The target is a glutaredoxin domain-containing protein from Rhabditomorpha.

Target sequence: MKLIALFSLATIAMVSGASTKDTKEDEMAARISSDIHSHKVIMYSKTYCPYSKKLKKLLNIYSINDLKVIELDRQKEMKGMQNILKRMTGRSTVPQLFIDGEFVGGHDETRAIEDRGELRKMLERARAL

Starting minibinder sequence: SLEGLIRKLQEIHRDWMKEYNKAKRKAEEAGGEEKEAYEELARMILKDMFNAMRESVEAYLRQ

In silico complex, binder last:
């Protein structure tokens, strides 16, 4: 099933005559997906964003053993990456937090989870603590 | 609540304007290409602030 889905996606791209731009966008999407699923906790951020800073402070309460932070404003492909993230999550803003490959939200959503006493449990289930 | 939304919008404005003002001061202290970079950063900060406010309003309206 998974191999057939991957094969079908590649076949569709080849048949449609994908442009160099489309191929680079697909590669960027694959890289973002790979990062999301290869790290227990990953956060897309901007260095100047107040809410990214607040989310970092919240997460620092915990000793997370696999936290990756991607500063979008330091990426040459920032706009492309933000467009891909918007398609994936529906959000055009940062921060965007993923735990165990699942989208959690930004600062407000994560704070709400912490206030309910659920964030530690999420991190433990992801084996990030 | 509408009161909660208003407080959130005020918070966003306050926090983002601090970053905006910082970028503008750096632009005033700089020259040439460095000044242009800080001016572009200031524009990005404003765009990001607007988007954060828009998302807050949209979330409120969906309740």

All structures and outcomes described here are computed predictions, not laboratory measurements.

## Step 1: p.Asp48Gln

Asp48, on the binder's second helix, forms a salt bridge with target Lys46 and a hydrogen bond with target Tyr48. The predicted binding outlook for p.Asp48Gln is strongly negative. The variant cannot be placed reliably on the target. Glutamine can still hydrogen-bond, but it is longer and uncharged, so the site probably depends on aspartate's charge, its short reach, or both.

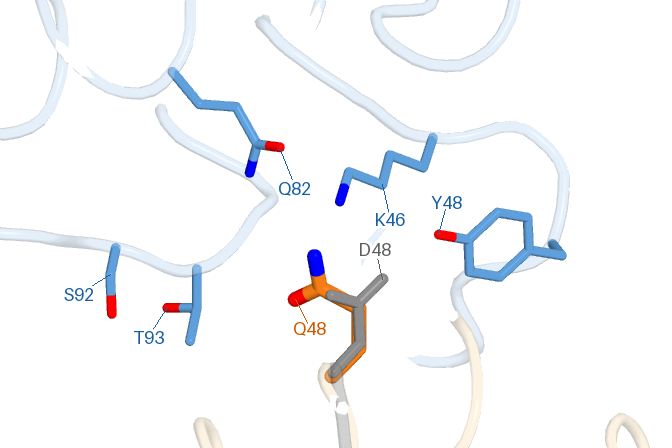
The p.Asp48Gln variant laid onto the earlier pose, with the old side chain in gray, the new one in orange, and target Lys46, Tyr48, Gln82, Ser92 and Thr93 in blue. Each close-up shows one of several predicted models, with close polar atoms joined by dashes; only those that persist from model to model count as bonds in the text.

## Step 2: p.Asp15Gln and p.Leu41Tyr

Binder Asp15, on the first helix, rests against target Pro50 and pairs with target Lys54, while binder Leu41, on the second, lies against target Tyr48. The thing to know about p.Asp15Gln with p.Leu41Tyr is that the pair is predicted to weaken the interaction greatly. No dependable model of the complex emerges. A lost salt bridge or a crowded tyrosine ring could be responsible, and the two cannot be separated.

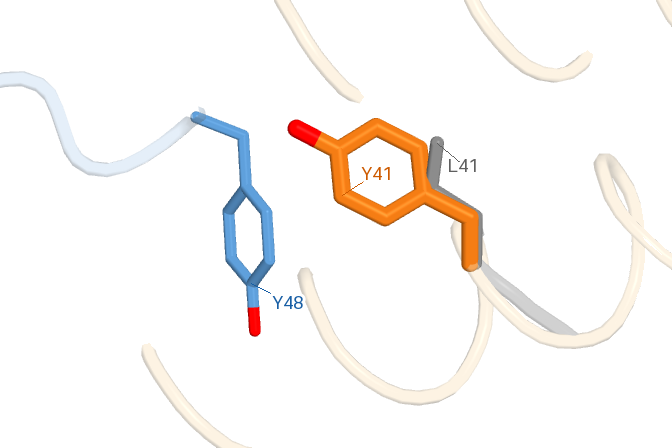
The p.Leu41Tyr replacement beside target Tyr48, with the variant overlaid on the earlier pose.

## Step 3: p.Ile12Trp

Binder Ile12 sits against target Tyr51. The p.Ile12Trp variant's predicted affinity is lower than that of the best design so far. Tryptophan keeps the contact and adds a hydrogen bond to Tyr51, and binder Glu55 gains one to target Ser92. However, binder Trp16 loses touch with Tyr51, and binder Glu11 loses its salt bridge to target Lys54. The large ring appears to make its contacts at its neighbors' expense.

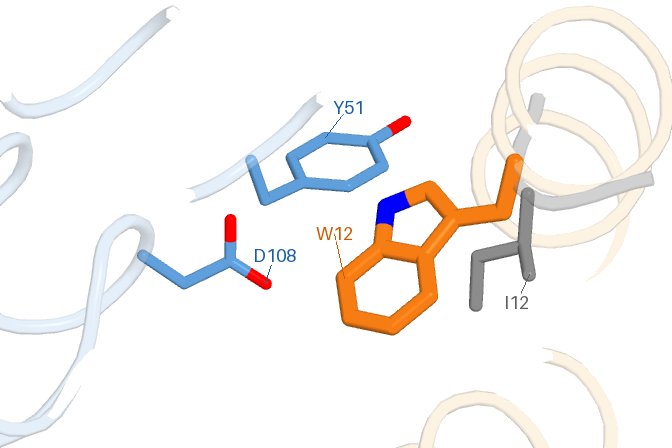
The p.Ile12Trp replacement with target Tyr51 and Asp108.

## Step 4: p.Ile45Asp

Binder Ile45 joins Leu41 and Met44 in a nonpolar patch against target Tyr48. For p.Ile45Asp, the computed binding outlook is much worse, and the starting design remains the best so far. The variant has no clear bound arrangement. Aspartate probably removes hydrophobic contact while placing a charge where shedding water is costly.

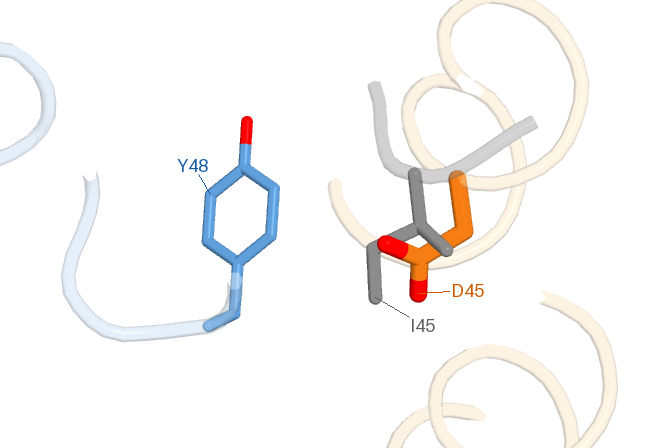
The p.Ile45Asp variant superimposed on the earlier pose, next to target Tyr48.

## Step 5: p.Trp16Phe and p.Asn51Asp

Binder Trp16 spans target Tyr48, Cys49, Pro50 and Tyr51, whereas binder Asn51 only grazes target Ser92 and Thr93. Together, p.Trp16Phe and p.Asn51Asp are predicted to strengthen the interaction, and both are carried forward.

Phe16 keeps to target Pro50 and Tyr51, and Asp51 makes only slight contact with target Thr93. The smaller ring may seat more comfortably, even though it reaches less of the target. Because the replacements arrive together, neither can take the credit alone.

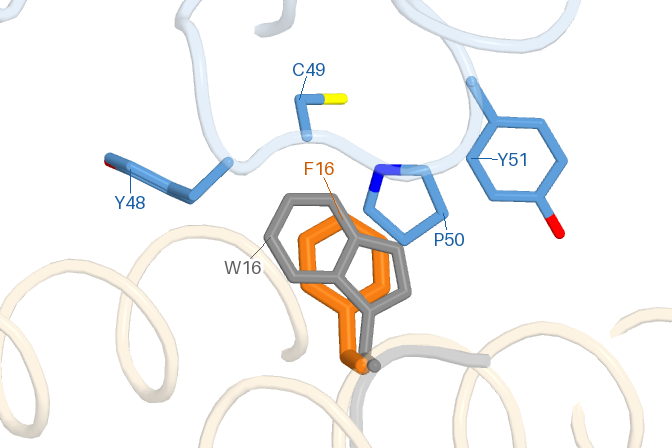
The p.Trp16Phe replacement with target Tyr48, Cys49, Pro50 and Tyr51.

## Step 6: p.Phe16Ile

Binder Phe16 now lies against target Pro50 and Tyr51. The modelled affinity of the p.Phe16Ile variant is far below that of the best design so far. Isoleucine retains Tyr51 but loses Pro50, and a new hydrogen bond from binder Asp15 to Tyr51 does not compensate. A short, branched side chain probably cannot cover the surface that a flat ring does.

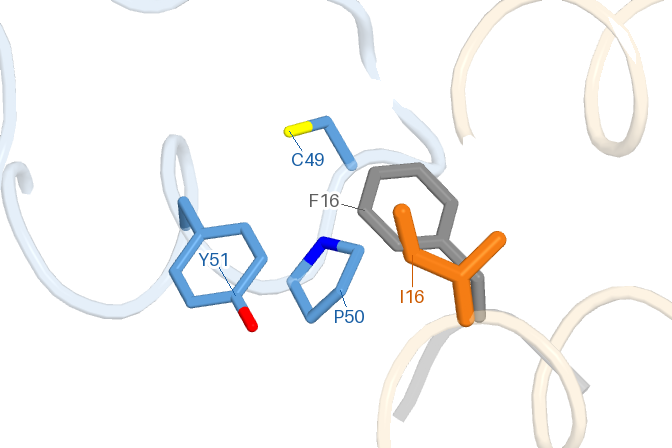
The p.Phe16Ile replacement with target Cys49, Pro50 and Tyr51.

## Step 7: p.Asp48Leu

Binder Asp48 pairs with target Lys46 and both touches and hydrogen-bonds to target Tyr48. The binding outlook predicted for p.Asp48Leu is strongly negative. As with glutamine, no trustworthy placement results. Leucine offers neither charge nor a hydrogen-bonding side chain, and the two variants together suggest that the carboxylate matters.

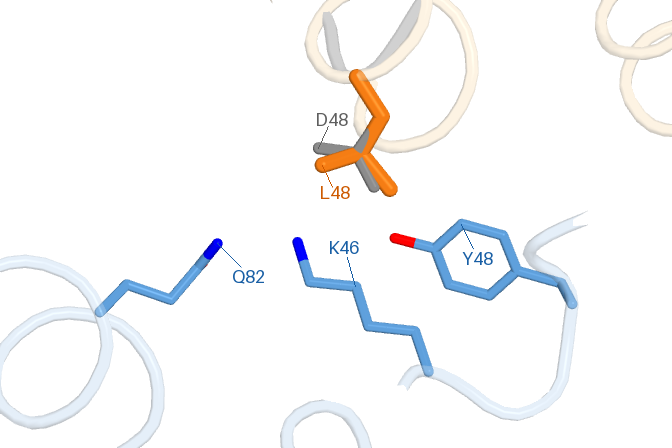
The p.Asp48Leu variant laid onto the earlier pose, with target Lys46, Tyr48 and Gln82.

## Step 8: p.Met44Ser

Binder Met44 contacts target Tyr48 and Met78. The thing to know about p.Met44Ser is that it leaves the predicted interaction about as strong as before, so methionine stays. Serine only brushes Tyr48. The methionine's packing therefore seems dispensable, a reminder that a residue can touch the target without contributing much.

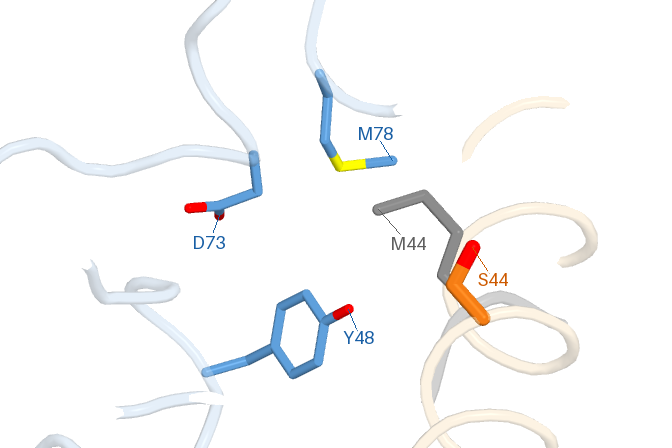
The p.Met44Ser replacement with target Tyr48, Asp73 and Met78.

## Step 9: p.Ile12Leu

Binder Ile12 still leans on target Tyr51. The p.Ile12Leu variant's expected affinity is about the same as that of the best design so far, and it is not adopted. Leucine preserves the contact, while binder Asp15 gains packing and a hydrogen bond with Tyr51. Either branching pattern seems acceptable in a nonpolar side chain of this size.

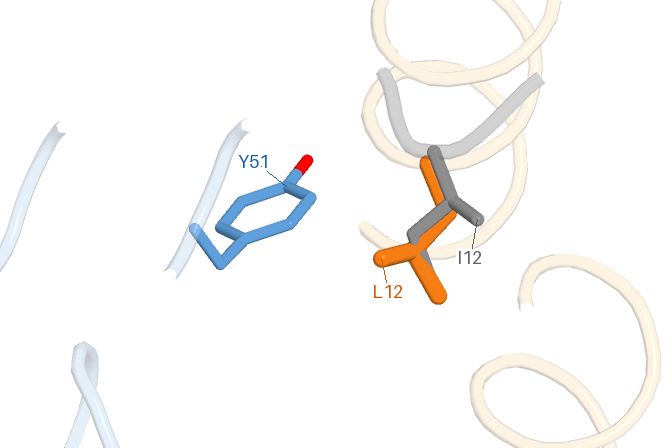
The p.Ile12Leu replacement beside target Tyr51.

## Step 10: p.Phe16Leu and p.Leu41Phe

Binder Phe16 covers target Pro50 and Tyr51, and binder Leu41 meets target Tyr48. With p.Phe16Leu and p.Leu41Phe combined, the computed binding outlook is far poorer. The complex is too uncertain for its contacts to be read. Losing the ring at position 16 echoes step 6, and adding one at position 41 echoes step 2, so either could contribute.

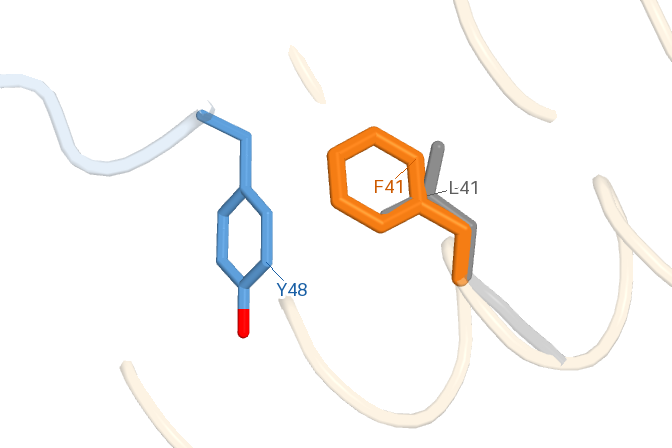
The p.Leu41Phe replacement near target Tyr48, with the variant overlaid on the earlier pose.

## Step 11: p.Asp15Leu

Binder Asp15 touches target Pro50 and forms a salt bridge with target Lys54. The p.Asp15Leu replacement is predicted to strengthen the interaction, and this variant becomes the best design so far.

Leucine lies against both Pro50 and Tyr51 of the target. Binder Lys8 and Glu11 gain hydrogen bonds to Tyr51, and Glu11 also settles against that residue while giving up its own salt bridge to Lys54. Exposed salt bridges often contribute little because water competes for the charges, so covering the proline and tyrosine rings is plausibly the better trade.

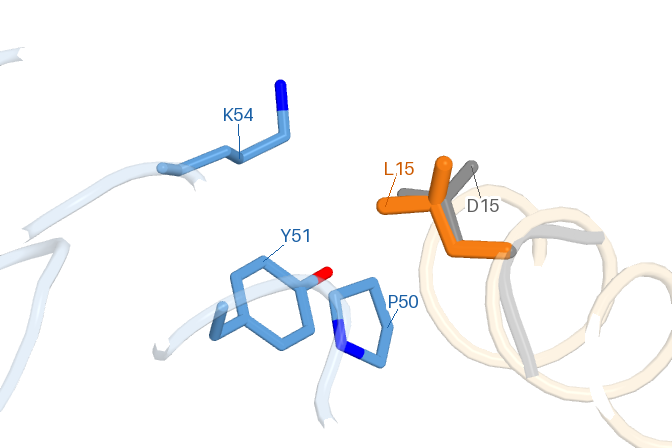
The p.Asp15Leu replacement with target Pro50, Tyr51 and Lys54.

## Step 12: p.Lys8Leu and p.Glu55Met

Binder Lys8 hydrogen-bonds to target Tyr51 and pairs with target Asp108. Binder Glu55 lies along target Arg91 and Thr93, with a salt bridge to the arginine and hydrogen bonds to the threonine and the backbone of target Ser92. With p.Lys8Leu and p.Glu55Met, predicted affinity is far lower than that of the best design so far.

Leu8 scarcely reaches Tyr51, Met55 keeps only packing against Arg91, and binder Glu11 loses its Tyr51 contacts. The loss of polar anchoring probably explains the drop, although each replacement's share is unknown.

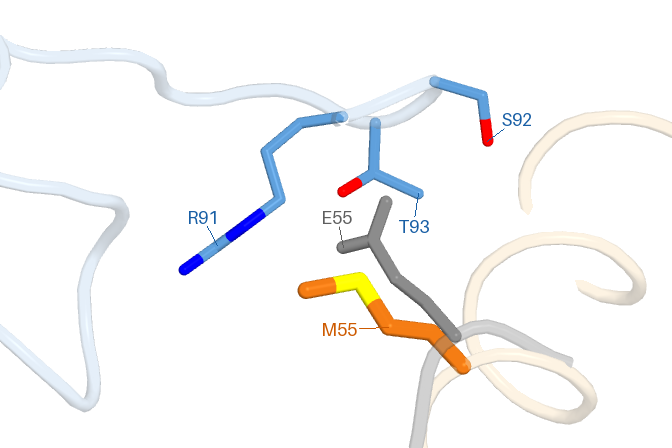
The p.Glu55Met replacement with target Arg91, Ser92 and Thr93.

## Step 13: p.Asp51Ser

Binder Asp51 makes only glancing contact with target Thr93. The predicted binding outlook for p.Asp51Ser is neutral, and aspartate is retained. Serine's contact is just as marginal. The charge appears unnecessary here, which hints that Phe16 matters more in step 5, though it does not prove it.

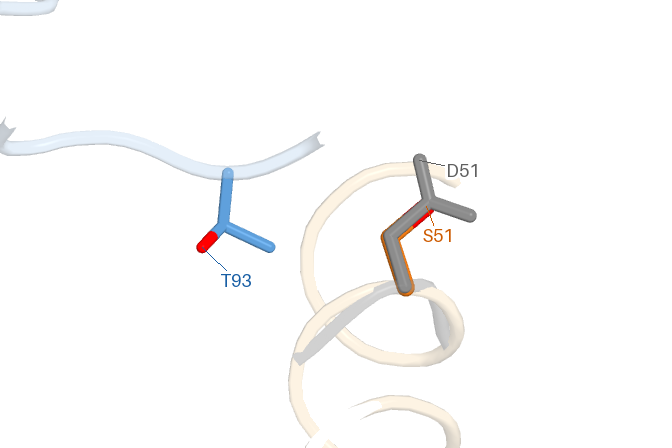
The p.Asp51Ser replacement beside target Thr93.

## Step 14: p.Ser56Ala

Binder Ser56 has no consistent contact with the target. The p.Ser56Ala replacement is expected to leave the interaction essentially alone and is not kept. Alanine also stays clear of the target, and its greater tendency to form helices brings no evident benefit.

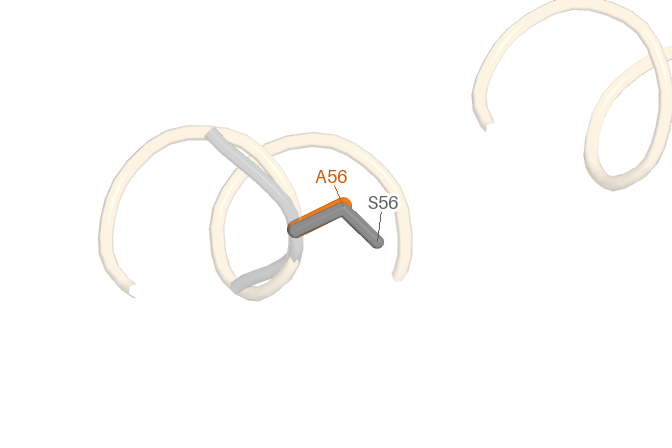
The p.Ser56Ala replacement, with no target residue near enough to draw.

## Step 15: p.Ile12Trp alongside Leu15

Binder Ile12 now shares target Tyr51 with binder Lys8, Glu11, Leu15 and Phe16. In this setting, the p.Ile12Trp variant's computed affinity is far lower than that of the best design so far.

Tryptophan again touches and hydrogen-bonds to Tyr51, and binder Glu55 again gains a bond to target Ser92. This time Lys8 loses its hydrogen bond to Tyr51, and Glu11 loses both its bond and its packing there. The penalty may exceed that in step 3 because there is a more developed network to disturb.

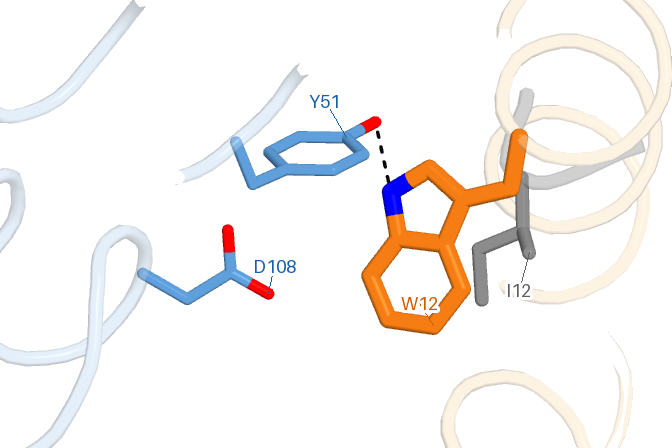
The p.Ile12Trp replacement near target Tyr51 and Asp108.

## Step 16: p.Glu11Phe and p.Phe16Met

Binder Glu11 touches and hydrogen-bonds to target Tyr51, while binder Phe16 covers target Pro50 and Tyr51. The modelled binding outlook for p.Glu11Phe with p.Phe16Met is strongly negative.

Phe11 meets target Pro50, Tyr51 and Lys54, and Met16 contacts target Tyr48 and Pro50 but leaves Tyr51. Binder Leu15 also loses Tyr51, and binder Lys8 trades its hydrogen bond there for simple packing. The grip on this tyrosine seems to be rearranged unfavorably, through either replacement or both.

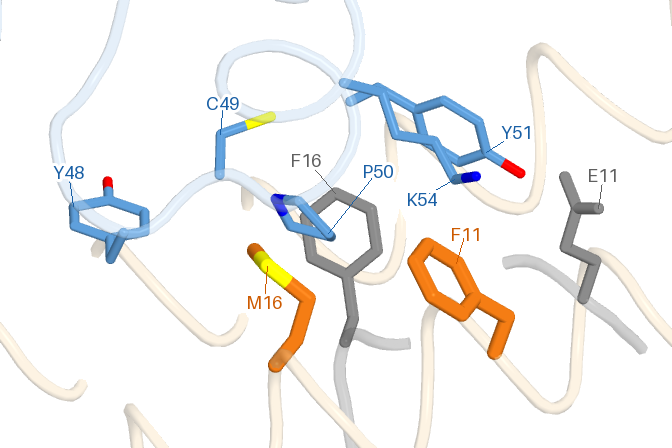
The p.Phe16Met and p.Glu11Phe replacements with target Tyr48, Cys49, Pro50, Tyr51 and Lys54.

## Step 17: p.Glu40Lys

Binder Glu40 has no lasting partner on the target. The thing to know about p.Glu40Lys is that it leaves predicted binding much the same, so glutamate stays. Lysine finds no partner either, which probably explains why the charge can be reversed.

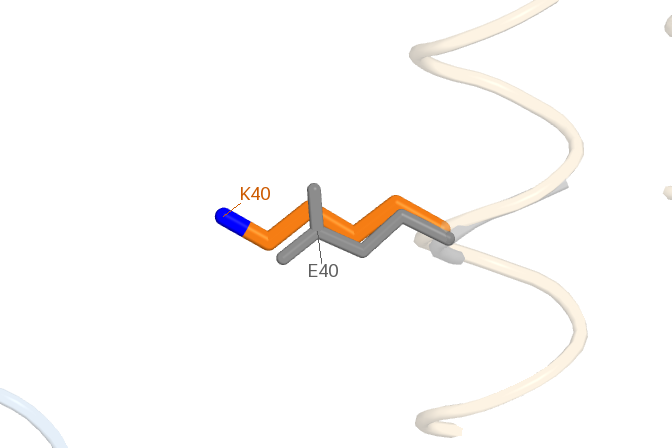
The p.Glu40Lys replacement, with no target residue within drawing range.

## Step 18: p.Glu11Phe and p.Ile12Ser

Binder Glu11 and Ile12 both rest on target Tyr51, with Glu11 also supplying a hydrogen bond. The variant carrying p.Glu11Phe and p.Ile12Ser has a lower predicted affinity than the best design so far. Phe11 lies against target Lys54 instead, and Ser12 hydrogen-bonds to Tyr51. That bond apparently cannot make up for the lost packing around the ring, though neither replacement is tested alone.

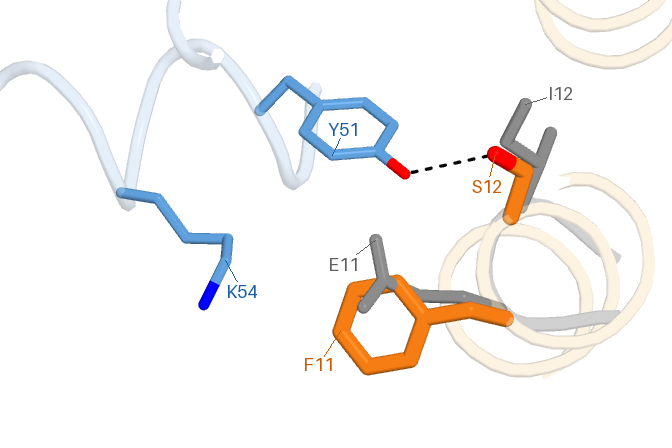
The p.Glu11Phe and p.Ile12Ser replacements with target Tyr51 and Lys54.

## Step 19: p.Lys22Glu and p.Glu34Leu

Binder Lys22 sits near the like charge of target Lys53, and binder Glu34 makes no regular contact. For p.Lys22Glu with p.Glu34Leu, the predicted binding outlook is neutral, and neither is carried forward. Neither new side chain engages the target steadily, although binder Leu15 gains contact with target Lys54. The repulsion between the lysines may be too well screened by water to matter.

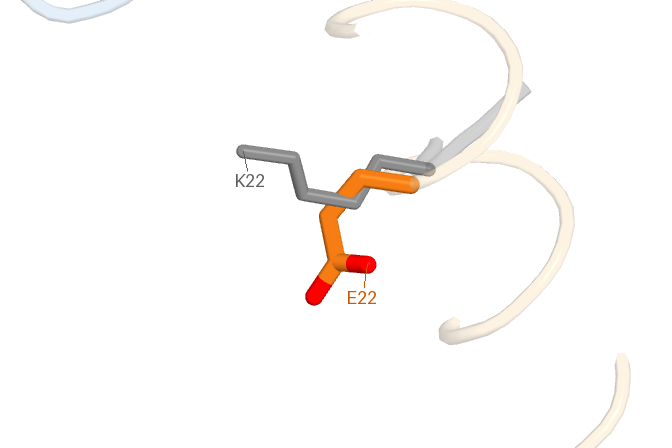
The p.Lys22Glu replacement, with no target residue close enough to show.

## The best design overall

The best design is the one from step 11. It carries p.Asp15Leu, p.Trp16Phe and p.Asn51Asp, has a confidently modelled interface, and is predicted to bind far better than the start.

Final sequence: SLEGLIRKLQEIHRLFMKEYNKAKRKAEEAGGEEKEAYEELARMILKDMFDAMRESVEAYLRQ

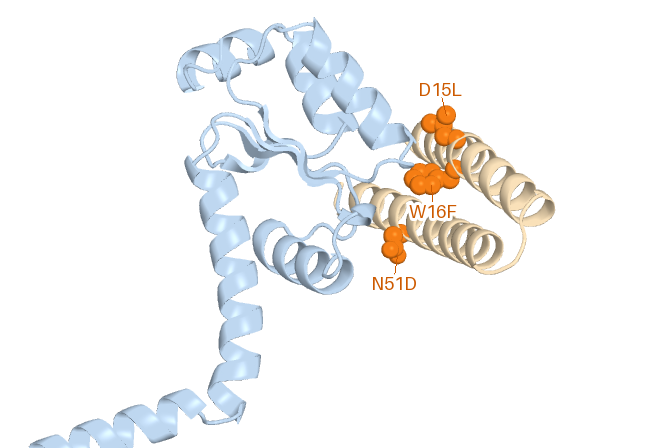
The whole final complex, with the target in pale blue, the binder in pale orange, and side chains that differ from the start as orange spheres.

## What this target wants from a binder

On the first helix, the predictions favor a fitted nonpolar surface over target Pro50 and Tyr51: leucine at binder position 15, phenylalanine at 16, and isoleucine or leucine at 12. Binder Lys8 and Glu11 border it with hydrogen bonds to Tyr51, while salt bridges join Lys8 to target Asp108 and binder Glu19 to target Lys53. These polar residues are not tested individually.

On the second helix, they favor binder Asp48 against target Lys46 and Tyr48, with nonpolar residues at binder positions 41 and 45 along that tyrosine. Binder Glu55 suits the target loop from Arg91 to Thr93, although the evidence for positions 41 and 55 comes only from paired replacements. Binder positions 22, 34, 40, 44, 51 and 56 tolerate the changes tried.

The predictions argue against neutralizing binder Asp48, placing aspartate at 45 or tryptophan at 12, and giving up the aromatic ring at 16. Rings at binder positions 11 and 41 also warrant caution, since they appear only in pairs that fare worse. Above all, the predictions disfavor new contacts that displace the existing ones around target Tyr51.